# Substitutions in a minibinder against a Mur ligase domain-containing protein

The target, from Nocardioides sp., possibly one domain of a larger protein: MEGSDVAAGLSARPVRPPLTPFRQIVDWLAAEAPVHADGDPTTLITGISLNSTRIVPGDLYAALPGAFTHGAEFARQALASGAVAVLTDSVGATMVPTGTPVAVVDAPRPLLGSLAAKI

The starting minibinder, 88 residues long: MNAKEFLELVAEVIRIQARFLKSSRETMAGLKRIAARAEGEDPVLLELAREAQRGLKKSPHAVARALDDVLEYLIQRLQQASLEERAQ

Here is the predicted structure of the unmutated complex.
Amino acid sequence: MEGSDVAAGLSARPVRPPLTPFRQIVDWLAAEAPVHADGDPTTLITGISLNSTRIVPGDLYAALPGAFTHGAEFARQALASGAVAVLTDSVGATMVPTGTPVAVVDAPRPLLGSLAAKI
Amino acid sequence: MNAKEFLELVAEVIRIQARFLKSSRETMAGLKRIAARAEGEDPVLLELAREAQRGLKKSPHAVARALDDVLEYLIQRLQQASLEERAQ
Repeated sequence: MEGSDVAAGLSARPVRPPLTPFRQIVDWLAAEAPVHADGDPTTLITGISLNSTRIVPGDLYAALPGAFTHGAEFARQALASGAVAVLTDSVGATMVPTGTPVAVVDAPRPLLGSLAAKI
Repeated sequence: MNAKEFLELVAEVIRIQARFLKSSRETMAGLKRIAARAEGEDPVLLELAREAQRGLKKSPHAVARALDDVLEYLIQRLQQASLEERAQ
């Protein structure tokens, strides 16, 4: 809990976040980029995390490509911690467990700001 | 700060991350090419190239993680600020 102790002590997450259906997430993404989606469109999302060790139940896990690892390598861990859906690229999609609500775009990281502003 | 300001900061951090990631990937690819040329021919060069690869992995991992932590925090601030503005 090093640098994140400060952030955790100043929690920025909404206390009572609204519930956003996965279909709505996909629709917002599709307005900005080509998207392929699979899984239950009624799944309800309350937040976004890119860190599989900081998942809050109801999160969309943003499984992003990194320099040396792909965030989707940790998708099972994120789901076990309460993530309900995954946003990733085509490489990450191959690592997401079958049946998981998943949205696939070429470049998920640039879309995170607009999604955060809407959920 | 308001939601527009947080959105601008999110965009800035994403631009910083993209620049850092591209540079790190290009440097790693270059070091791998050097190591491949040295293999079986120049064991000192091979060791130096491998040492540089290991150093690059450690340092960029820490920076990449720190940038992701900044981004995640800003995303949370943006969500909260946006919700407050919509509730007005």

The site spans a target helix running through R109, G113 and A117, a strand from G47 to S49, and loops carrying P14, T46, L50 and F68. The binder meets it mainly with helix 4, supported by helices 1 and 3. All structures and binding outcomes here come from computed models of the complex, not from measurements. Each trial alters the best design so far, called the parent sequence.

## Trial 1: R86->M

Binder R86, late in helix 4, hydrogen-bonds to the target backbone at A117 and I119. How would methionine fare here?

Likely worse than the parent sequence, which stays. The model cannot place this variant with confidence, so any explanation is tentative, but methionine lacks arginine's hydrogen-bond donors.

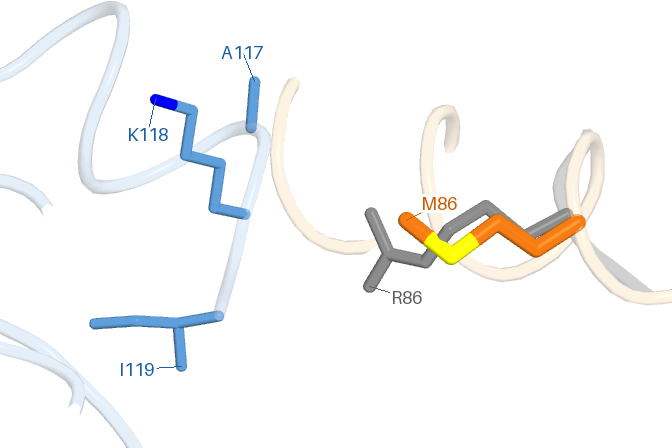
R86->M near target A117, K118 and I119, with the old side chain gray, the new one orange and the target's residues blue. Throughout, dashed lines are the polar contacts of just the one model drawn; the discussion ignores those that don't recur across predictions.

## Trial 2: L7->K and Q79->R

Binder L7, in helix 1, rests on target G113. Binder Q79, in helix 4, touches target P14 and I119 and hydrogen-bonds to the T46 backbone. Does the double variant bind more tightly or more loosely?

More tightly, by prediction, and it becomes the parent sequence. K7 only grazes target S114. R79 keeps the T46 bond and lies against P14 and A116, despite the like charge of target R13 nearby. Binder Q76 and R86 gain backbone bonds to target I48 and K118, while binder D69 loses its salt bridge to target R54. Neither substitution can take the credit alone.

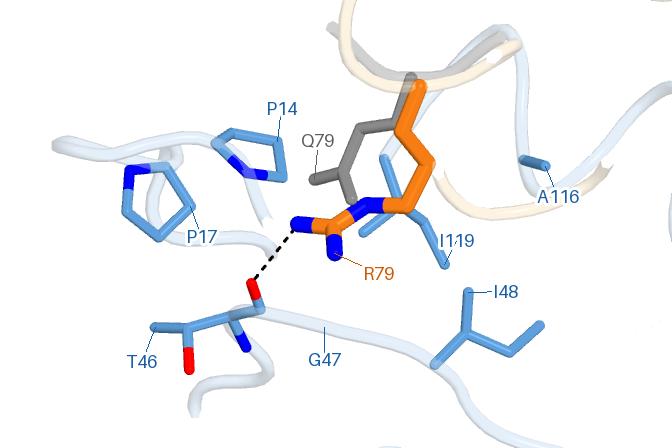
Q79->R among target P14, T46, A116 and I119.

## Trial 3: R25->K

Binder R25, in helix 2, just brushes target G66. Where does a lysine variant land?

On par in the prediction, so the parent sequence stands. K25 makes no lasting contact, and the old one probably contributed little.

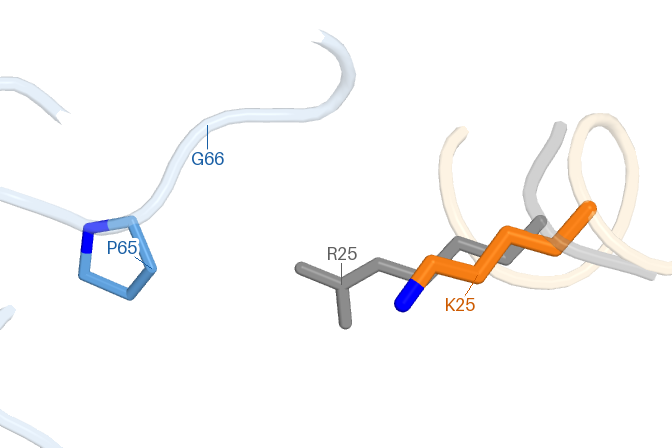
R25->K beside target P65 and G66.

## Trial 4: S82->A

Binder S82, in helix 4, sits against target A117. How would the binder fare with alanine?

Likely about the same, and serine stays. A82 also touches A117, although binder R86 loses its bond to target K118. The hydroxyl seems dispensable.

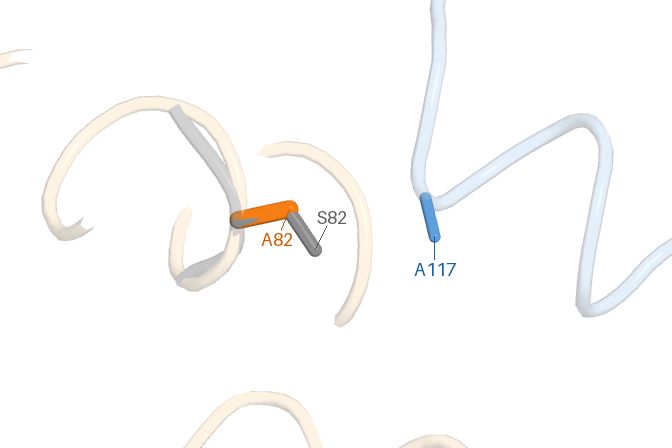
S82->A beside target A117.

## Trial 5: R86->M

In the current parent sequence, R86 bonds to the target backbone at A117 and K118. Does methionine tighten or loosen binding in this setting?

It is predicted to loosen it, and is dropped. M86 finds no stable contact. Backbone carbonyls at the end of a target helix probably favor a donor over a nonpolar chain.

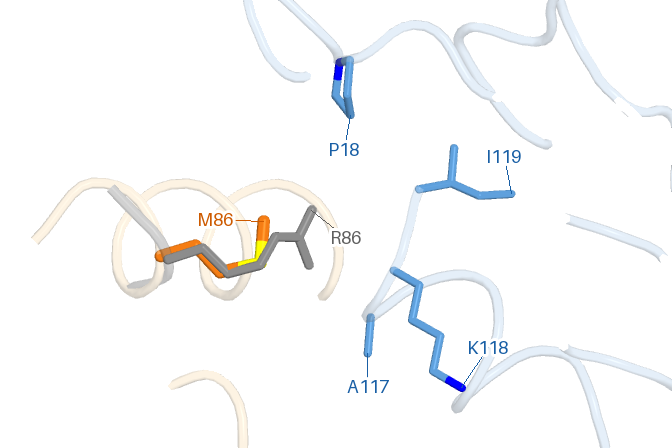
R86->M near target P18, A117, K118 and I119.

## Trial 6: K57->L

Binder K57, in helix 3, leans on target F68. Where does leucine put the design?

Above the parent sequence in predicted binding, so L57 is carried forward. It keeps the F68 contact, and binder R79 now also reaches target G47. An exposed aromatic ring plausibly suits a hydrophobic neighbor better than a charged one.

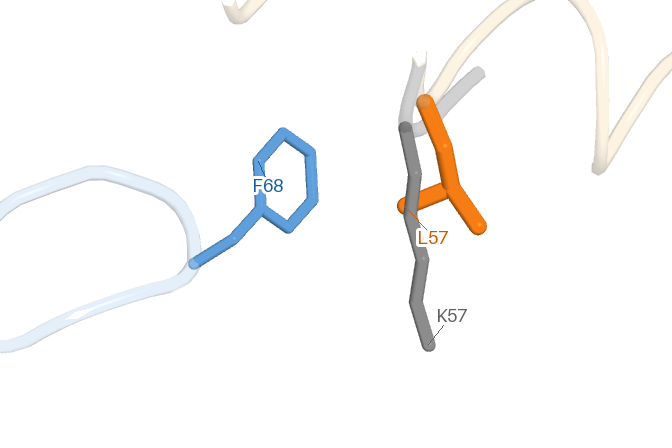
K57->L beside target F68.

## Trial 7: R79->E

Binder R79 touches target P14, G47 and A116 and bonds to the T46 backbone, close to the positive R13. How would the opposite charge fare?

Likely worse, so arginine stays. E79 retains only P14, and among other shifts binder Q76 trades its backbone bond to target I48 for one to A12. Glutamate is shorter and cannot donate to a carbonyl, which may outweigh relief from repulsion.

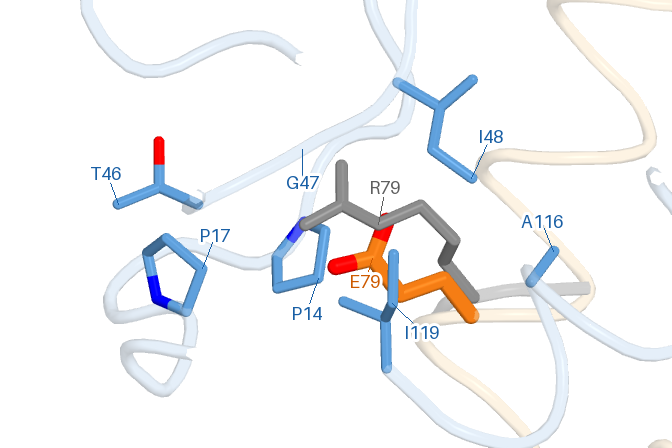
R79->E among target P14, T46, G47 and A116.

## Trial 8: L83->V

Binder L83, in helix 4, covers target P14 and P18. Is binding tighter or looser with valine?

Neither; it is predicted to bind about as well, and leucine remains. The shorter V83 reaches only P14, suggesting that the P18 contact adds little.

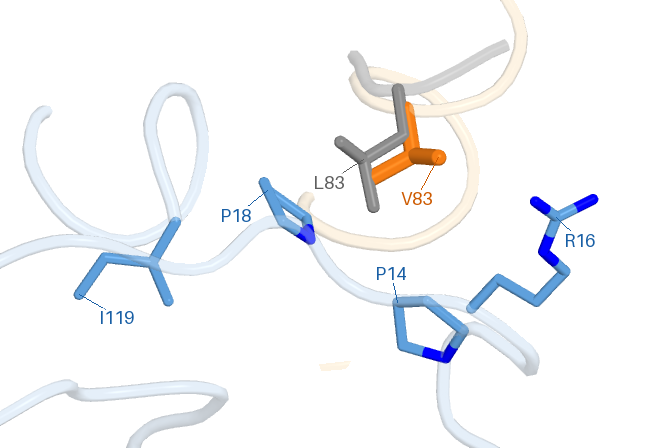
L83->V near target P14 and P18.

## Trial 9: E72->D and Q80->S

In helix 4, binder E72 lies against target S49 and L50, hydrogen-bonding to S49 and the L50 backbone. Binder Q80 skims target R13, P14 and V15. Where does this pair of shorter side chains land?

Below the parent sequence by prediction, and both are discarded. D72 keeps the same contacts, S80 touches P14 and bonds to the target's A12 backbone, and binder D69 gains a bond to target N51. These contacts do not explain the decline, and neither substitution can be singled out.

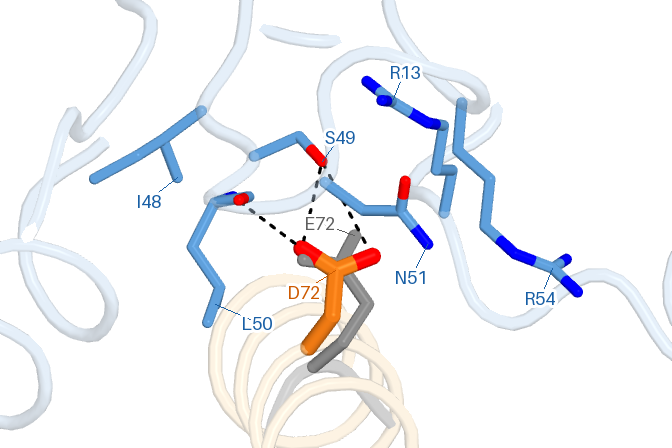
E72->D near target S49, L50, N51 and R54.

## Trial 10: R86->A

Binder R86 now bonds to the target backbone at A117. How would the binder fare with alanine there?

Likely worse, so R86 is kept. A86 makes no persistent contact. As with methionine, the missing hydrogen bond is a plausible cause.

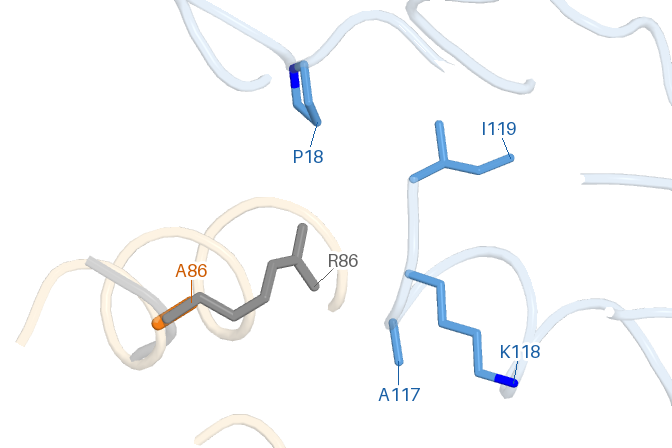
R86->A near target A117, K118 and I119.

## Trial 11: R79->I

Binder R79 combines its bond to the target's T46 backbone with contacts on P14, G47 and A116. Does isoleucine hold more tightly or more loosely?

More loosely, the model predicts, and it is set aside. I79 touches target I48 and A116 but gives up T46, P14 and G47. A short, nonpolar branch apparently cannot replace arginine's reach and hydrogen bonding.

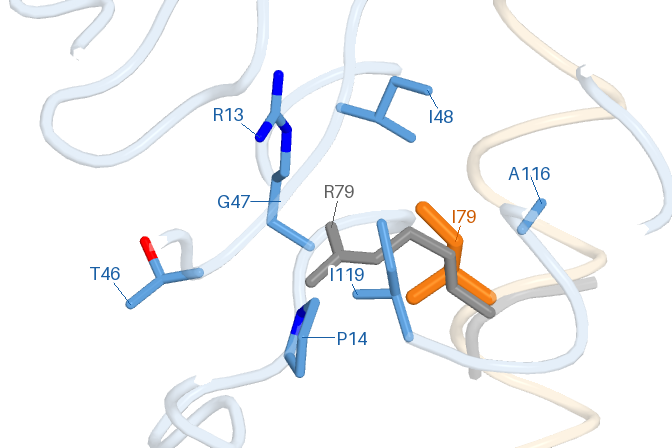
R79->I among target P14, T46, I48 and A116.

## Trial 12: E72->K

Binder E72 accepts hydrogen bonds at target S49 and L50. Where does a lysine variant land?

Far below the parent sequence in the prediction, so glutamate stays. No reliable binding arrangement emerges, leaving the cause uncertain. Lysine cannot accept those bonds, and its charge may be unwelcome near target R54.

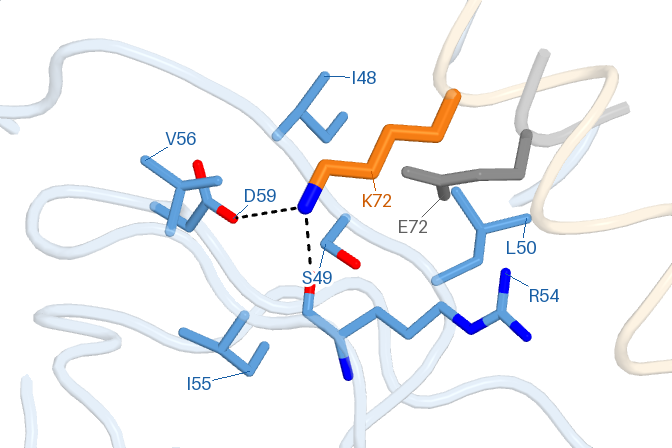
E72->K near target S49, L50 and R54.

## Trial 13: E72->W

How would the binder fare if E72, with its contacts on target S49 and L50, became tryptophan?

Likely on par, leaving the parent sequence unchanged. W72 lies against target R13 and L50 and bonds to the I48 backbone. Farther off, target F68 exchanges binder P60 and H61 for S24. A negative charge is evidently not essential at 72; a broad ring with its own hydrogen bond may compensate.

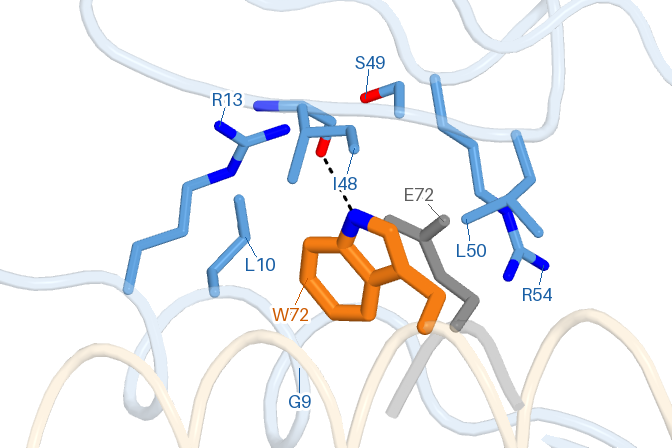
E72->W among target R13, I48, S49 and L50.

## Trial 14: R79->Y

Binder R79 spans target P14, G47 and A116 while bonding to T46. Does tyrosine bind more tightly or more loosely?

More loosely, by prediction, and arginine remains. Y79 preserves the T46 bond and touches P14, G47 and I119, but not A116. The bond alone therefore seems insufficient, and arginine's flexible chain may fit better than a rigid ring.

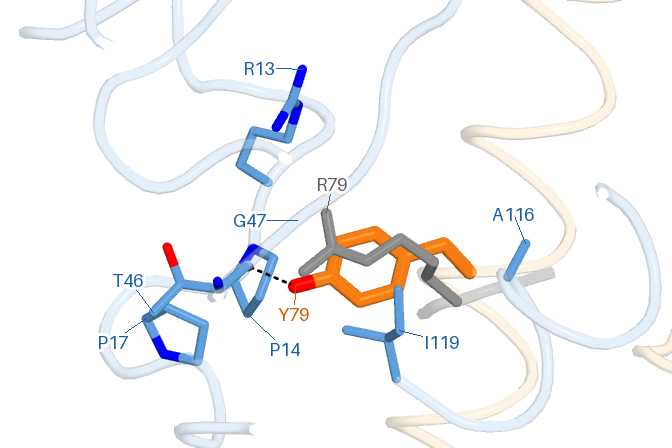
R79->Y among target P14, T46, G47 and I119.

## Trial 15: V10->L and R86->H

Binder V10, in helix 1, scarcely reaches target G113, while binder R86 bonds to the A117 backbone. Where does this pair land?

Level with the parent sequence in the model, and neither is adopted. L10 settles onto G113, H86 has no lasting contact, and binder R79 adds target I119. Extra packing may offset the lost bond, but the effects cannot be separated.

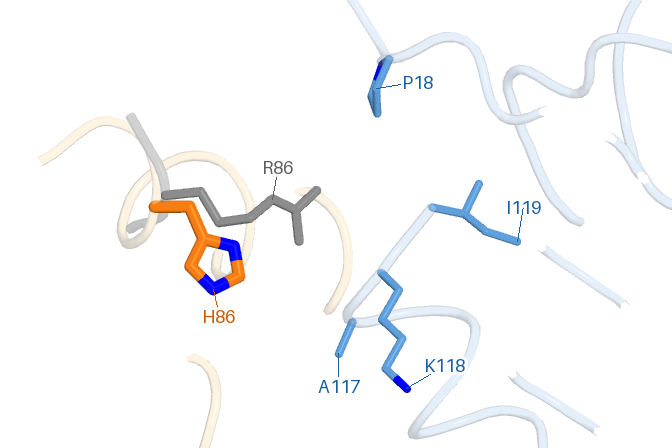
R86->H near target A117, K118 and I119.

## Trial 16: Q53->M

Binder Q53, in helix 3, has no stable contact with the target. How would methionine fare?

Likely far better, and this becomes the parent sequence. M53 makes no stable target contact either. Binder F20 replaces L21 on target A67, while binder I14 leaves target P110 and binder L57 leaves F68. These shifts do not explain so large a gain, though methionine might alter how the binder's own helices pack.

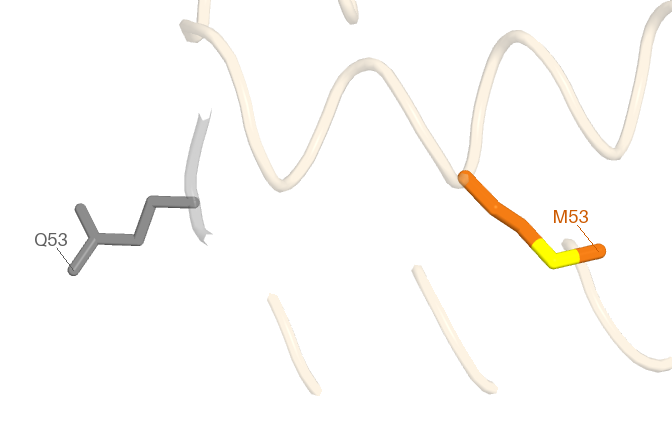
Q53->M, with the old binder laid onto the new pose and no target residue close enough to draw.

## Trial 17: E47->F

Binder E47, in helix 3, touches target M1. Does phenylalanine tighten or loosen binding?

It is predicted to loosen it greatly, so E47 stays. F47 has no lasting target contact. The shifts that accompanied M53 reverse, and binder R79 loses a contact with target I48. The ring may disturb the binder's seating indirectly, though the contacts leave the size of the loss unexplained.

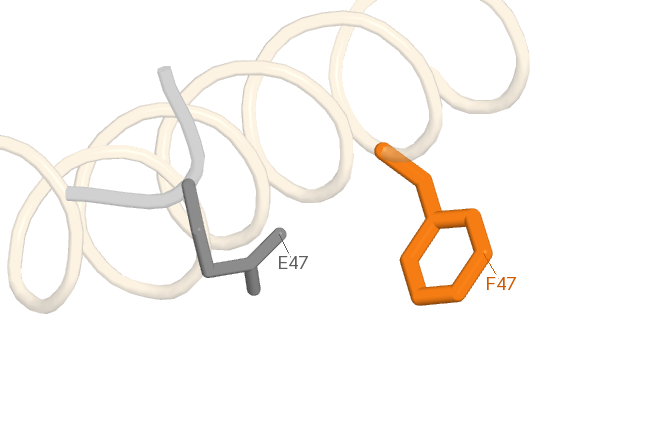
E47->F, with the old binder laid onto the new pose and no target residue close enough to draw.

## Trial 18: I14->Q

Binder I14, in helix 1, presses against target R109. Where does glutamine put the design?

Far below the parent sequence in predicted binding, so isoleucine is retained. Q14 gains a bond to the R109 backbone, but binder K7, F20 and A64 lose target S114, A67 and F68, respectively. Nonpolar packing here probably matters more than an added hydrogen bond.

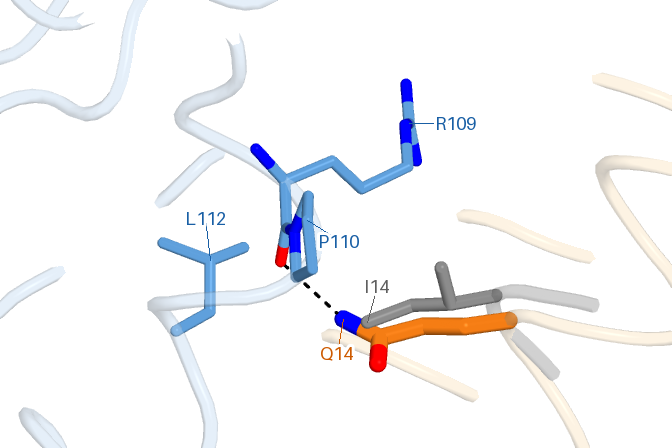
I14->Q beside target R109, P110 and L112.

## What this target wants from a binder

The best design carries L7->K, Q53->M, K57->L and Q79->R. Its modelled interface is confident, and it is predicted to bind far better than the start.

Its sequence: MNAKEFKELVAEVIRIQARFLKSSRETMAGLKRIAARAEGEDPVLLELAREAMRGLLKSPHAVARALDDVLEYLIQRLRQASLEERAQ

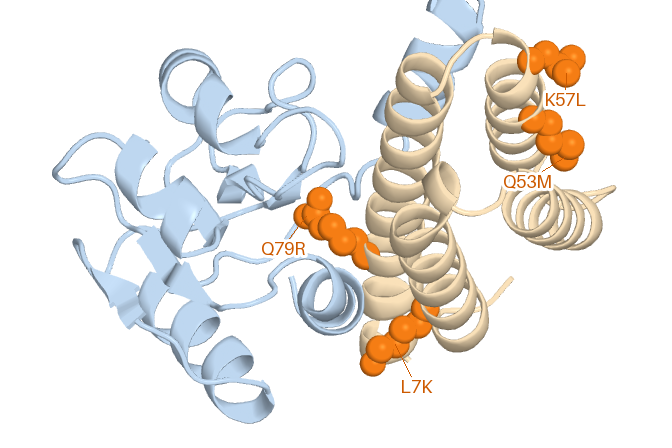
The whole final complex, target pale blue and binder pale orange, with side chains that differ from the start as orange spheres.

The predictions favor an interface carried by binder helix 4. Its L71, I75 and L78 provide nonpolar cover for target L50, L112, G113, A116 and A117, while binder D68 and Q17 make polar contacts with target R109. These positions were not varied, so their importance is inferred from structure alone.

Among the tested binder positions, the models favor hydrophobic isoleucine at 14 and arginine at 79, where it both packs and bonds to the target backbone. They favor arginine at 86 for its backbone bond, although histidine holds level when paired with L10. Position 72 takes glutamate or tryptophan. In helix 3 they favor E47, M53 and L57, though neither of the last two steadily touches the target in the final model. Conservative substitutions at 25, 82 and 83 make little difference.

The predictions argue against glutamine at 14, phenylalanine at 47 and lysine at 72 most strongly. They also disfavor glutamate, isoleucine or tyrosine at 79, methionine or alanine at 86, and D72 combined with S80.